# Side-chain swaps in a minibinder against a Streptomyces rhodanese domain-containing protein

Target sequence: MPALPRPAGTVAGCVTWYAPTDLPALAEDHPEGAYDAHDPAGFEALLLGGAPAERPDAARDASPVTHAGPQAPPFLILHGTDDVLIPARQSVRLAEALRAAGHEPGLRLLDGGDHLWVGLTDADVEDCFTRTVDFARRRTGGG

Starting binder: RRRLRLPRSADEDDDDDGDAFFTVPDLDLDDDDDDLEFEFDGRLSLTIFIYPDRFVVAVFVGGHPVILGDADFSDDNLDDLADAFRAINNALR

All structures and binding effects here are predictions from computer models, not measurements.

## Trial 1

What does the binder swap Leu44Pro do to the starting design, our first reference?

Prediction: It is expected to help, and this design becomes the reference. Position 44, in the binder's first strand, keeps its backbone hydrogen bond to target His115 but stops touching Leu116. Binder Leu81 and Phe85 gain contact with target Val133, and binder Arg93 hydrogen-bonds to the target's Leu116 backbone. Proline's rigidity may help seat the binder.

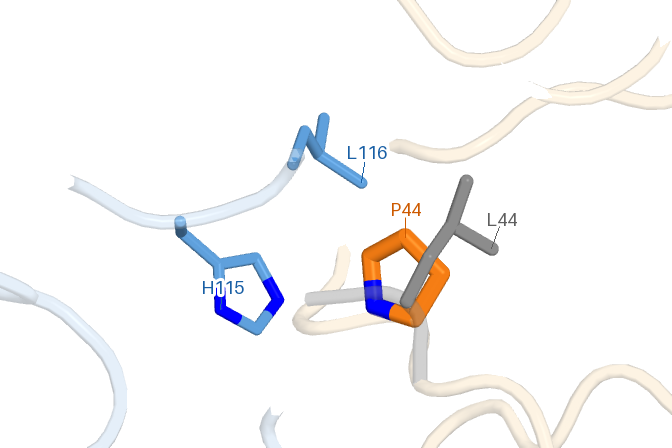
Leu44Pro, with the old side chain gray, the new one orange, and target His115 and Leu116 blue. Only one of the repeated predictions is pictured each time, with dashes for its possible hydrogen bonds; the text counts only contacts that most of the models share.

## Trial 2

Does Asp19Ala, in a binder loop, matter?

Prediction: The ranking barely moves, so the reference stays. The binder shifts, but neither residue makes lasting contact with the target, suggesting that this charge contributes little.

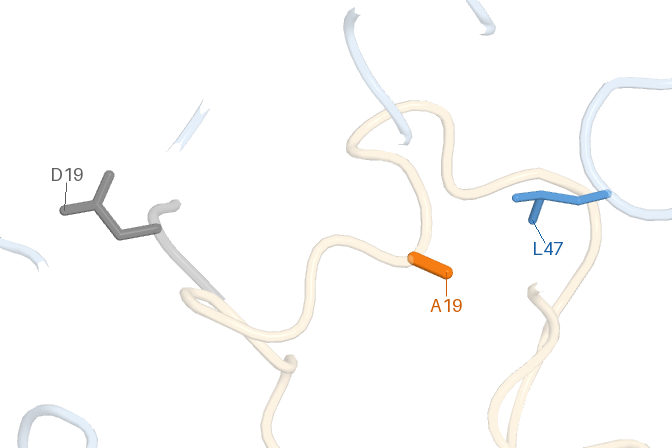
Asp19Ala and target Leu47, with the old binder overlaid on the new pose.

## Trial 3

How does Leu46His fare in the first strand?

Prediction: It is predicted to diminish binding sharply and is dropped. Binder Leu46 pairs backbones with target Trp17 and rests against it. With histidine, no reliable binding arrangement emerges; a polar ring probably suits this hydrophobic contact poorly.

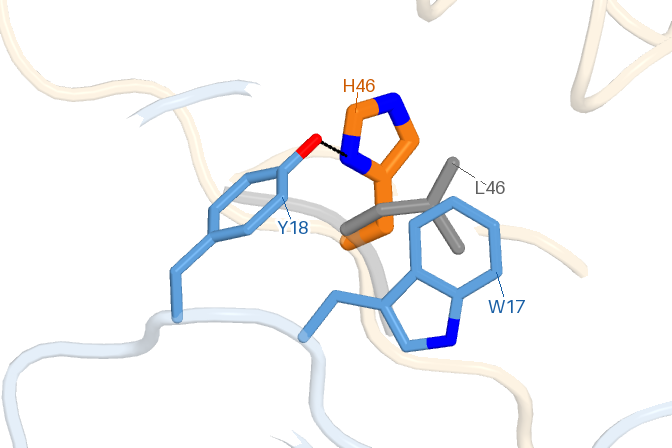
Leu46His beside target Trp17 and Tyr18.

## Trial 4

What about the neighbouring swap, Ser45Leu?

Prediction: The design ranks far lower, leaving the reference in place. The small serine fits against target Tyr18 and Ala19. The leucine variant cannot be placed with confidence, perhaps because its bulk crowds that loop.

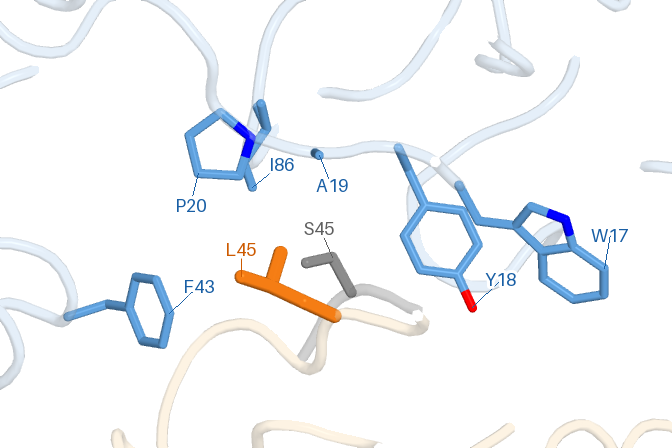
Ser45Leu among target Trp17, Tyr18, Ala19 and Pro20.

## Trial 5

What comes of adding a hydroxyl through Phe21Tyr?

Prediction: Expected affinity is about the same, and the swap is not kept. This loop phenylalanine only grazes target Leu4 and Arg6, and tyrosine holds no steady contact. Binder Tyr51 newly meets target Pro7, without evident benefit.

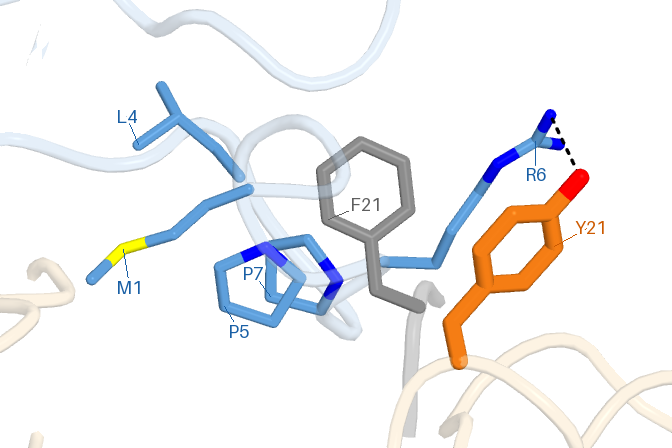
Phe21Tyr near target Leu4, Arg6 and Pro7.

## Trial 6

How do Asp19Ser, Arg43Phe, Phe60Tyr and Arg86Lys act together?

Prediction: They are expected to hurt and are set aside. In the reference, binder Arg43 and Arg86 form salt bridges with target Glu44 and Glu126, respectively. Binder Phe60 brushes target Pro2, while binder Asp19 has no stable partner. Removing Arg43's charge might contribute, but the variant's placement is uncertain and no single swap can be blamed.

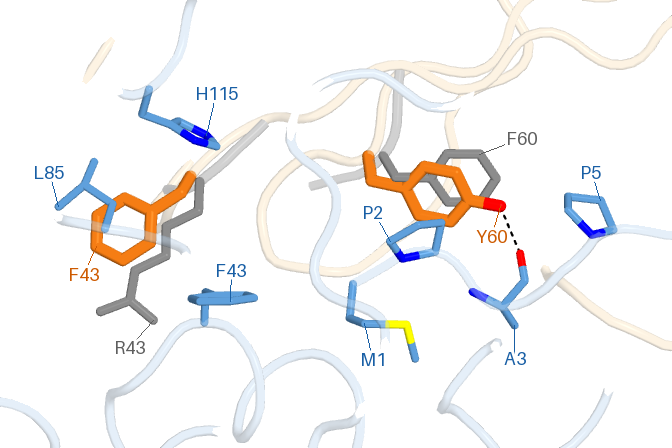
Arg43Phe and Phe60Tyr with target Pro2, Phe43, Leu85 and His115.

## Trial 7

What happens when Leu46His is paired with Gly62Ala?

Prediction: The pair is expected to reduce affinity greatly, so the reference stands. Binder Gly62, in a loop, lightly touches target Phe43 and Leu47; the variant yields no trustworthy complex. Leu46His fares similarly alone, so disturbed packing at target Trp17 could explain the loss.

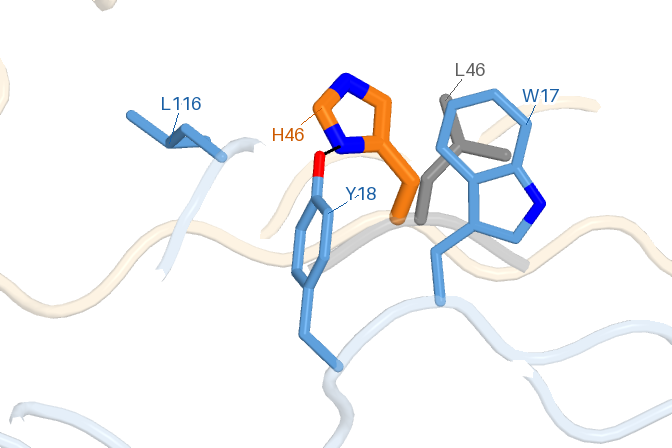
Leu46His with target Trp17, Tyr18 and Leu116.

## Trial 8

What does the loop swap Phe73Thr do?

Prediction: It is predicted to boost binding greatly, giving a new reference. Both side chains contact target Thr140, but the binder settles differently. A smaller, polar residue may fit better at the end of this target helix, though the contacts alone do not explain so large a gain.

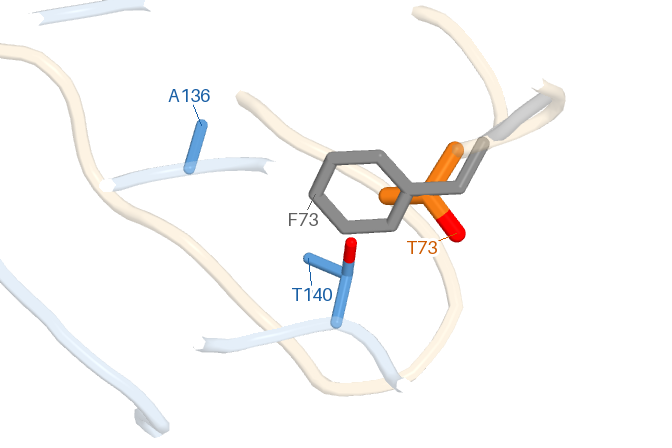
Phe73Thr beside target Ala136 and Thr140.

## Trial 9

What if Phe49Thr and Phe85Leu replace two more aromatic rings?

Prediction: The design ranks higher, and both swaps carry forward. Strand position 49 trades target Cys14 for Val11. In the binder's helix, Leu85 retains target Trp17, Phe129 and Thr132 but releases Val133. Binder Ile48 also loses packing against target Val15 and Thr132. These contacts do not explain the gain, and neither swap is tested alone.

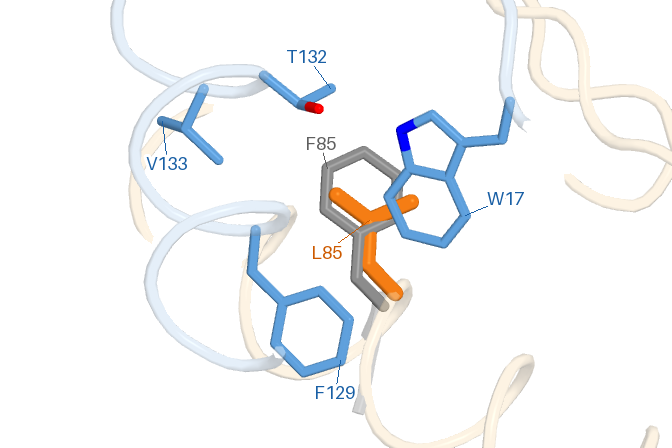
Phe85Leu among target Trp17, Phe129, Thr132 and Val133.

## Trial 10

Does lengthening an acidic helix residue with Asp75Glu change anything?

Prediction: Binding is predicted to hold level, and the reference is retained. Aspartate skims target Arg137 and Gly143, whereas glutamate forms a salt bridge with Arg137. Binder Asp79 already pairs with that arginine in the starting design, so another partner may add little.

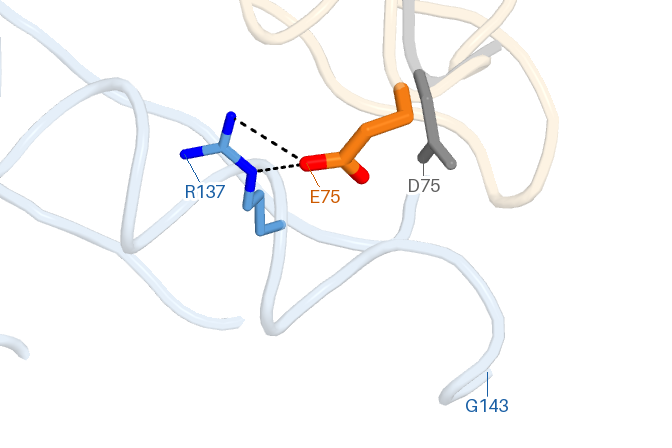
Asp75Glu with target Arg137 and Gly143.

## Trial 11

What follows from the charge reversal Arg3Glu?

Prediction: It ranks about level with the reference and is not adopted. Neither side chain at this loop position consistently reaches the target.

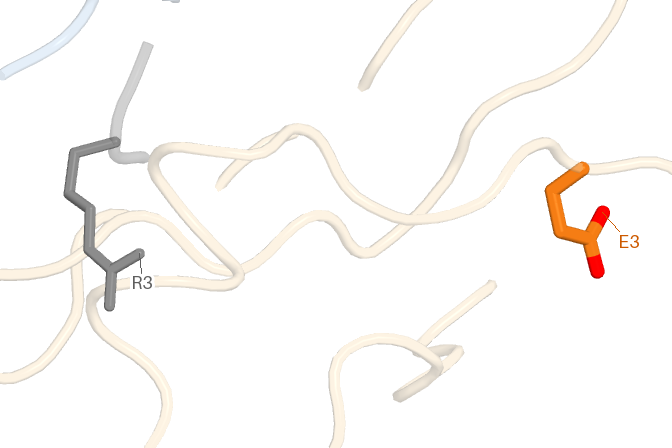
Arg3Glu, with the old binder overlaid on the new pose and no target residue nearby.

## Trial 12

How do Gly42Asp and Ile50Phe fare together?

Prediction: The combination is expected to reduce affinity and is discarded. Binder loop residue Asp42 contacts target Phe43 more fully than glycine does. Binder Phe50 keeps the backbone pairing with target Ala12 and Gly13, gains Val15 and Thr140, and loses Arg139. This trial cannot separate the two effects.

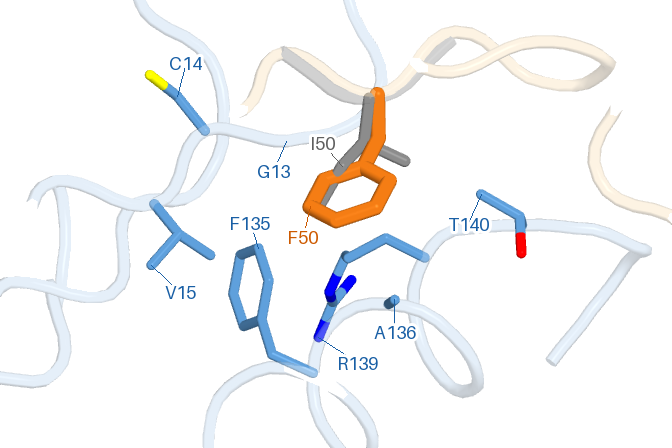
Ile50Phe among target Gly13, Val15, Phe135, Ala136, Arg139 and Thr140.

## Trial 13

What does Ile50Phe do alone?

Prediction: It also ranks lower, so the reference keeps isoleucine. Both residues lie against target Gly13, Phe135 and Ala136, and the ring again exchanges Arg139 for Val15 and Thr140. It may be too bulky for this niche between target strand and helix, which could account for the previous result too.

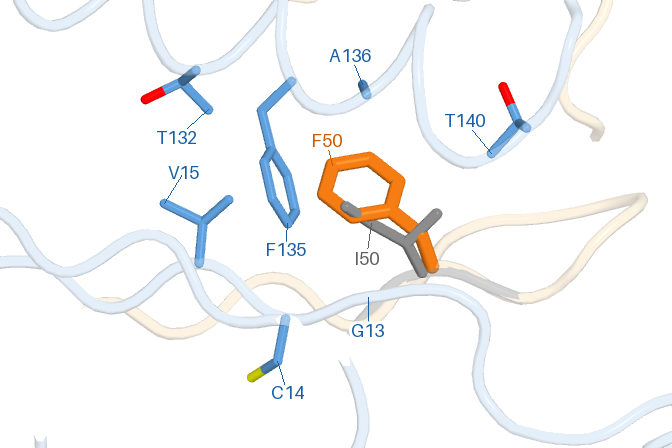
Ile50Phe with target Gly13, Val15, Phe135, Ala136 and Thr140.

## Trial 14

Does Ala71Gly, in the binder's third strand, matter?

Prediction: It is expected to hurt badly and is rejected. Neither residue steadily touches the target, yet the binder moves and its Arg93 loses contact with target Leu116. Glycine is flexible and forms strands poorly, so it may loosen the fold supporting the interface.

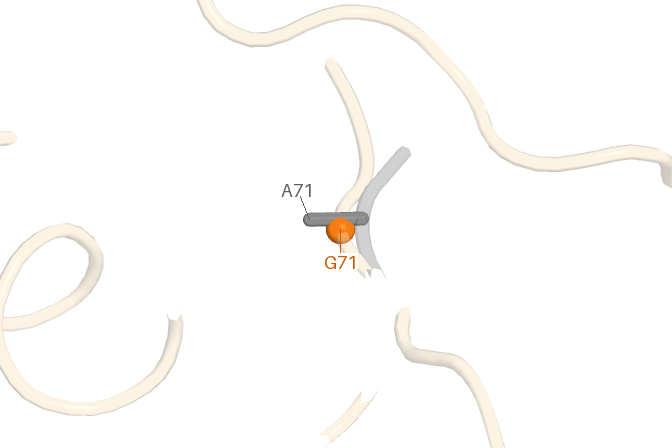
Ala71Gly, with no target residue close enough to show.

## Trial 15

What about removing a charge with Arg3Thr?

Prediction: Little change in affinity is expected, and the reference stays. Like arginine and glutamate here, threonine finds no lasting partner on the target.

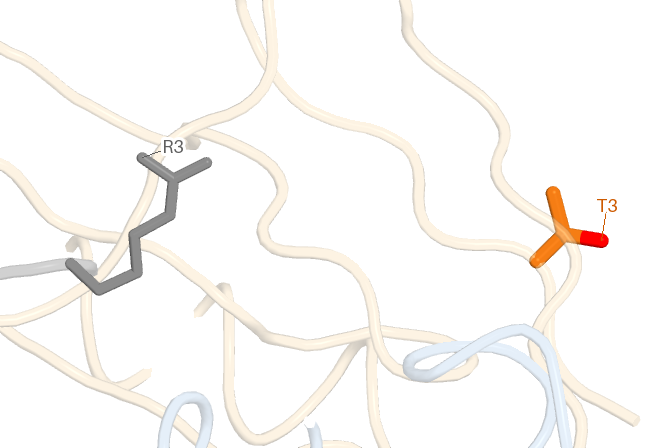
Arg3Thr, with the old binder overlaid on the new pose and no target residue in range.

## Trial 16

What results from the consecutive swaps Gly42Asp, Arg43Ala, Pro44Ile and Ser45Asp?

Prediction: Together they are expected to enhance affinity, and all enter the reference. Binder Asp42 has no steady contact. Binder Ala43 gives up arginine's packing and its salt bridge to target Glu44, but makes a backbone hydrogen bond to His115. Binder Ile44 keeps its own bond to target His115 and adds packing against Pro20 and Phe43. Binder Asp45 reaches target Pro20 as well as Tyr18 and Ala19.

The binder repositions, bringing its Phe60 against target Leu47 and its Arg93 away from target Leu116. A closer fit around target Pro20 may outweigh the losses, but the credit belongs to the group.

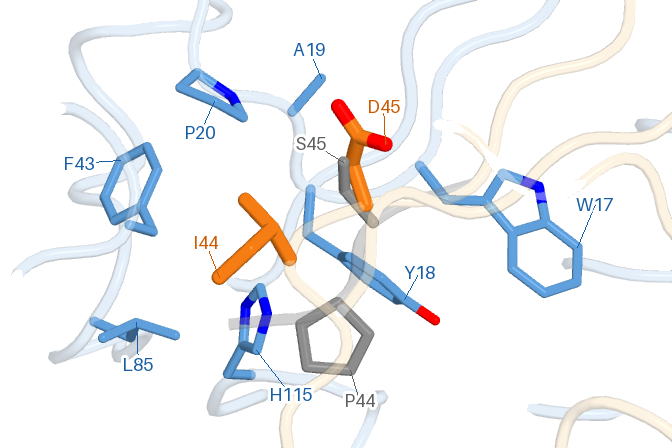
Ser45Asp and Pro44Ile with target Tyr18, Ala19, Pro20, Phe43 and His115.

## What this target wants from a binder

The best design, from trial 16, ranks far higher than the start. It carries Gly42Asp, Arg43Ala, Leu44Ile (by way of proline), Ser45Asp, Phe49Thr, Phe73Thr and Phe85Leu.

Final sequence: RRRLRLPRSADEDDDDDGDAFFTVPDLDLDDDDDDLEFEFDDAIDLTITIYPDRFVVAVFVGGHPVILGDADTSDDNLDDLADALRAINNALR

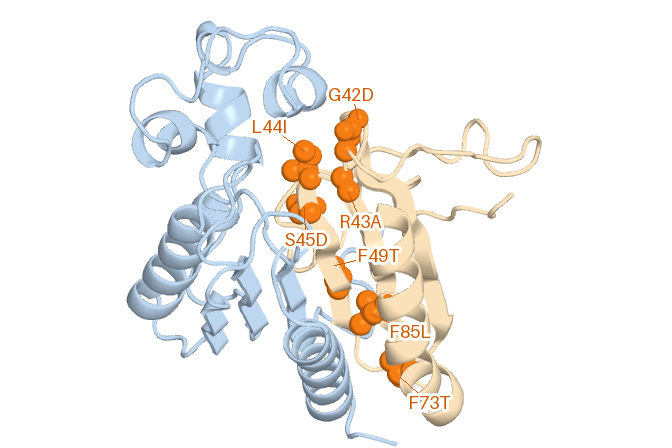
The final complex, with the target pale blue, the binder pale orange and side chains that differ from the start as orange spheres.

The predictions favor a binder strand whose Leu46, Ile48 and Ile50 pair backbones with the target strand running from Ala12 to Trp17. Aliphatic side chains are preferred at 46 and 50. Just before them, Ala43, Ile44 and Asp45 work as part of a group, engaging target His115 and the loop from Tyr18 to Pro20.

On the binder's helix, the favored design sets hydrophobic Leu81 against target Val133 and Leu85 against target Trp17 and Phe129. Charged Asp79 and Arg86 flank them, pairing with target Arg137 and Glu126. Threonine is strongly preferred to phenylalanine at binder position 73, and Thr49 with Leu85 outranks the aromatic pair.

The predictions argue against histidine at binder position 46, leucine at 45, phenylalanine at 50 and glycine at 71, while the single swaps tried at 3, 19, 21 and 75 make little difference.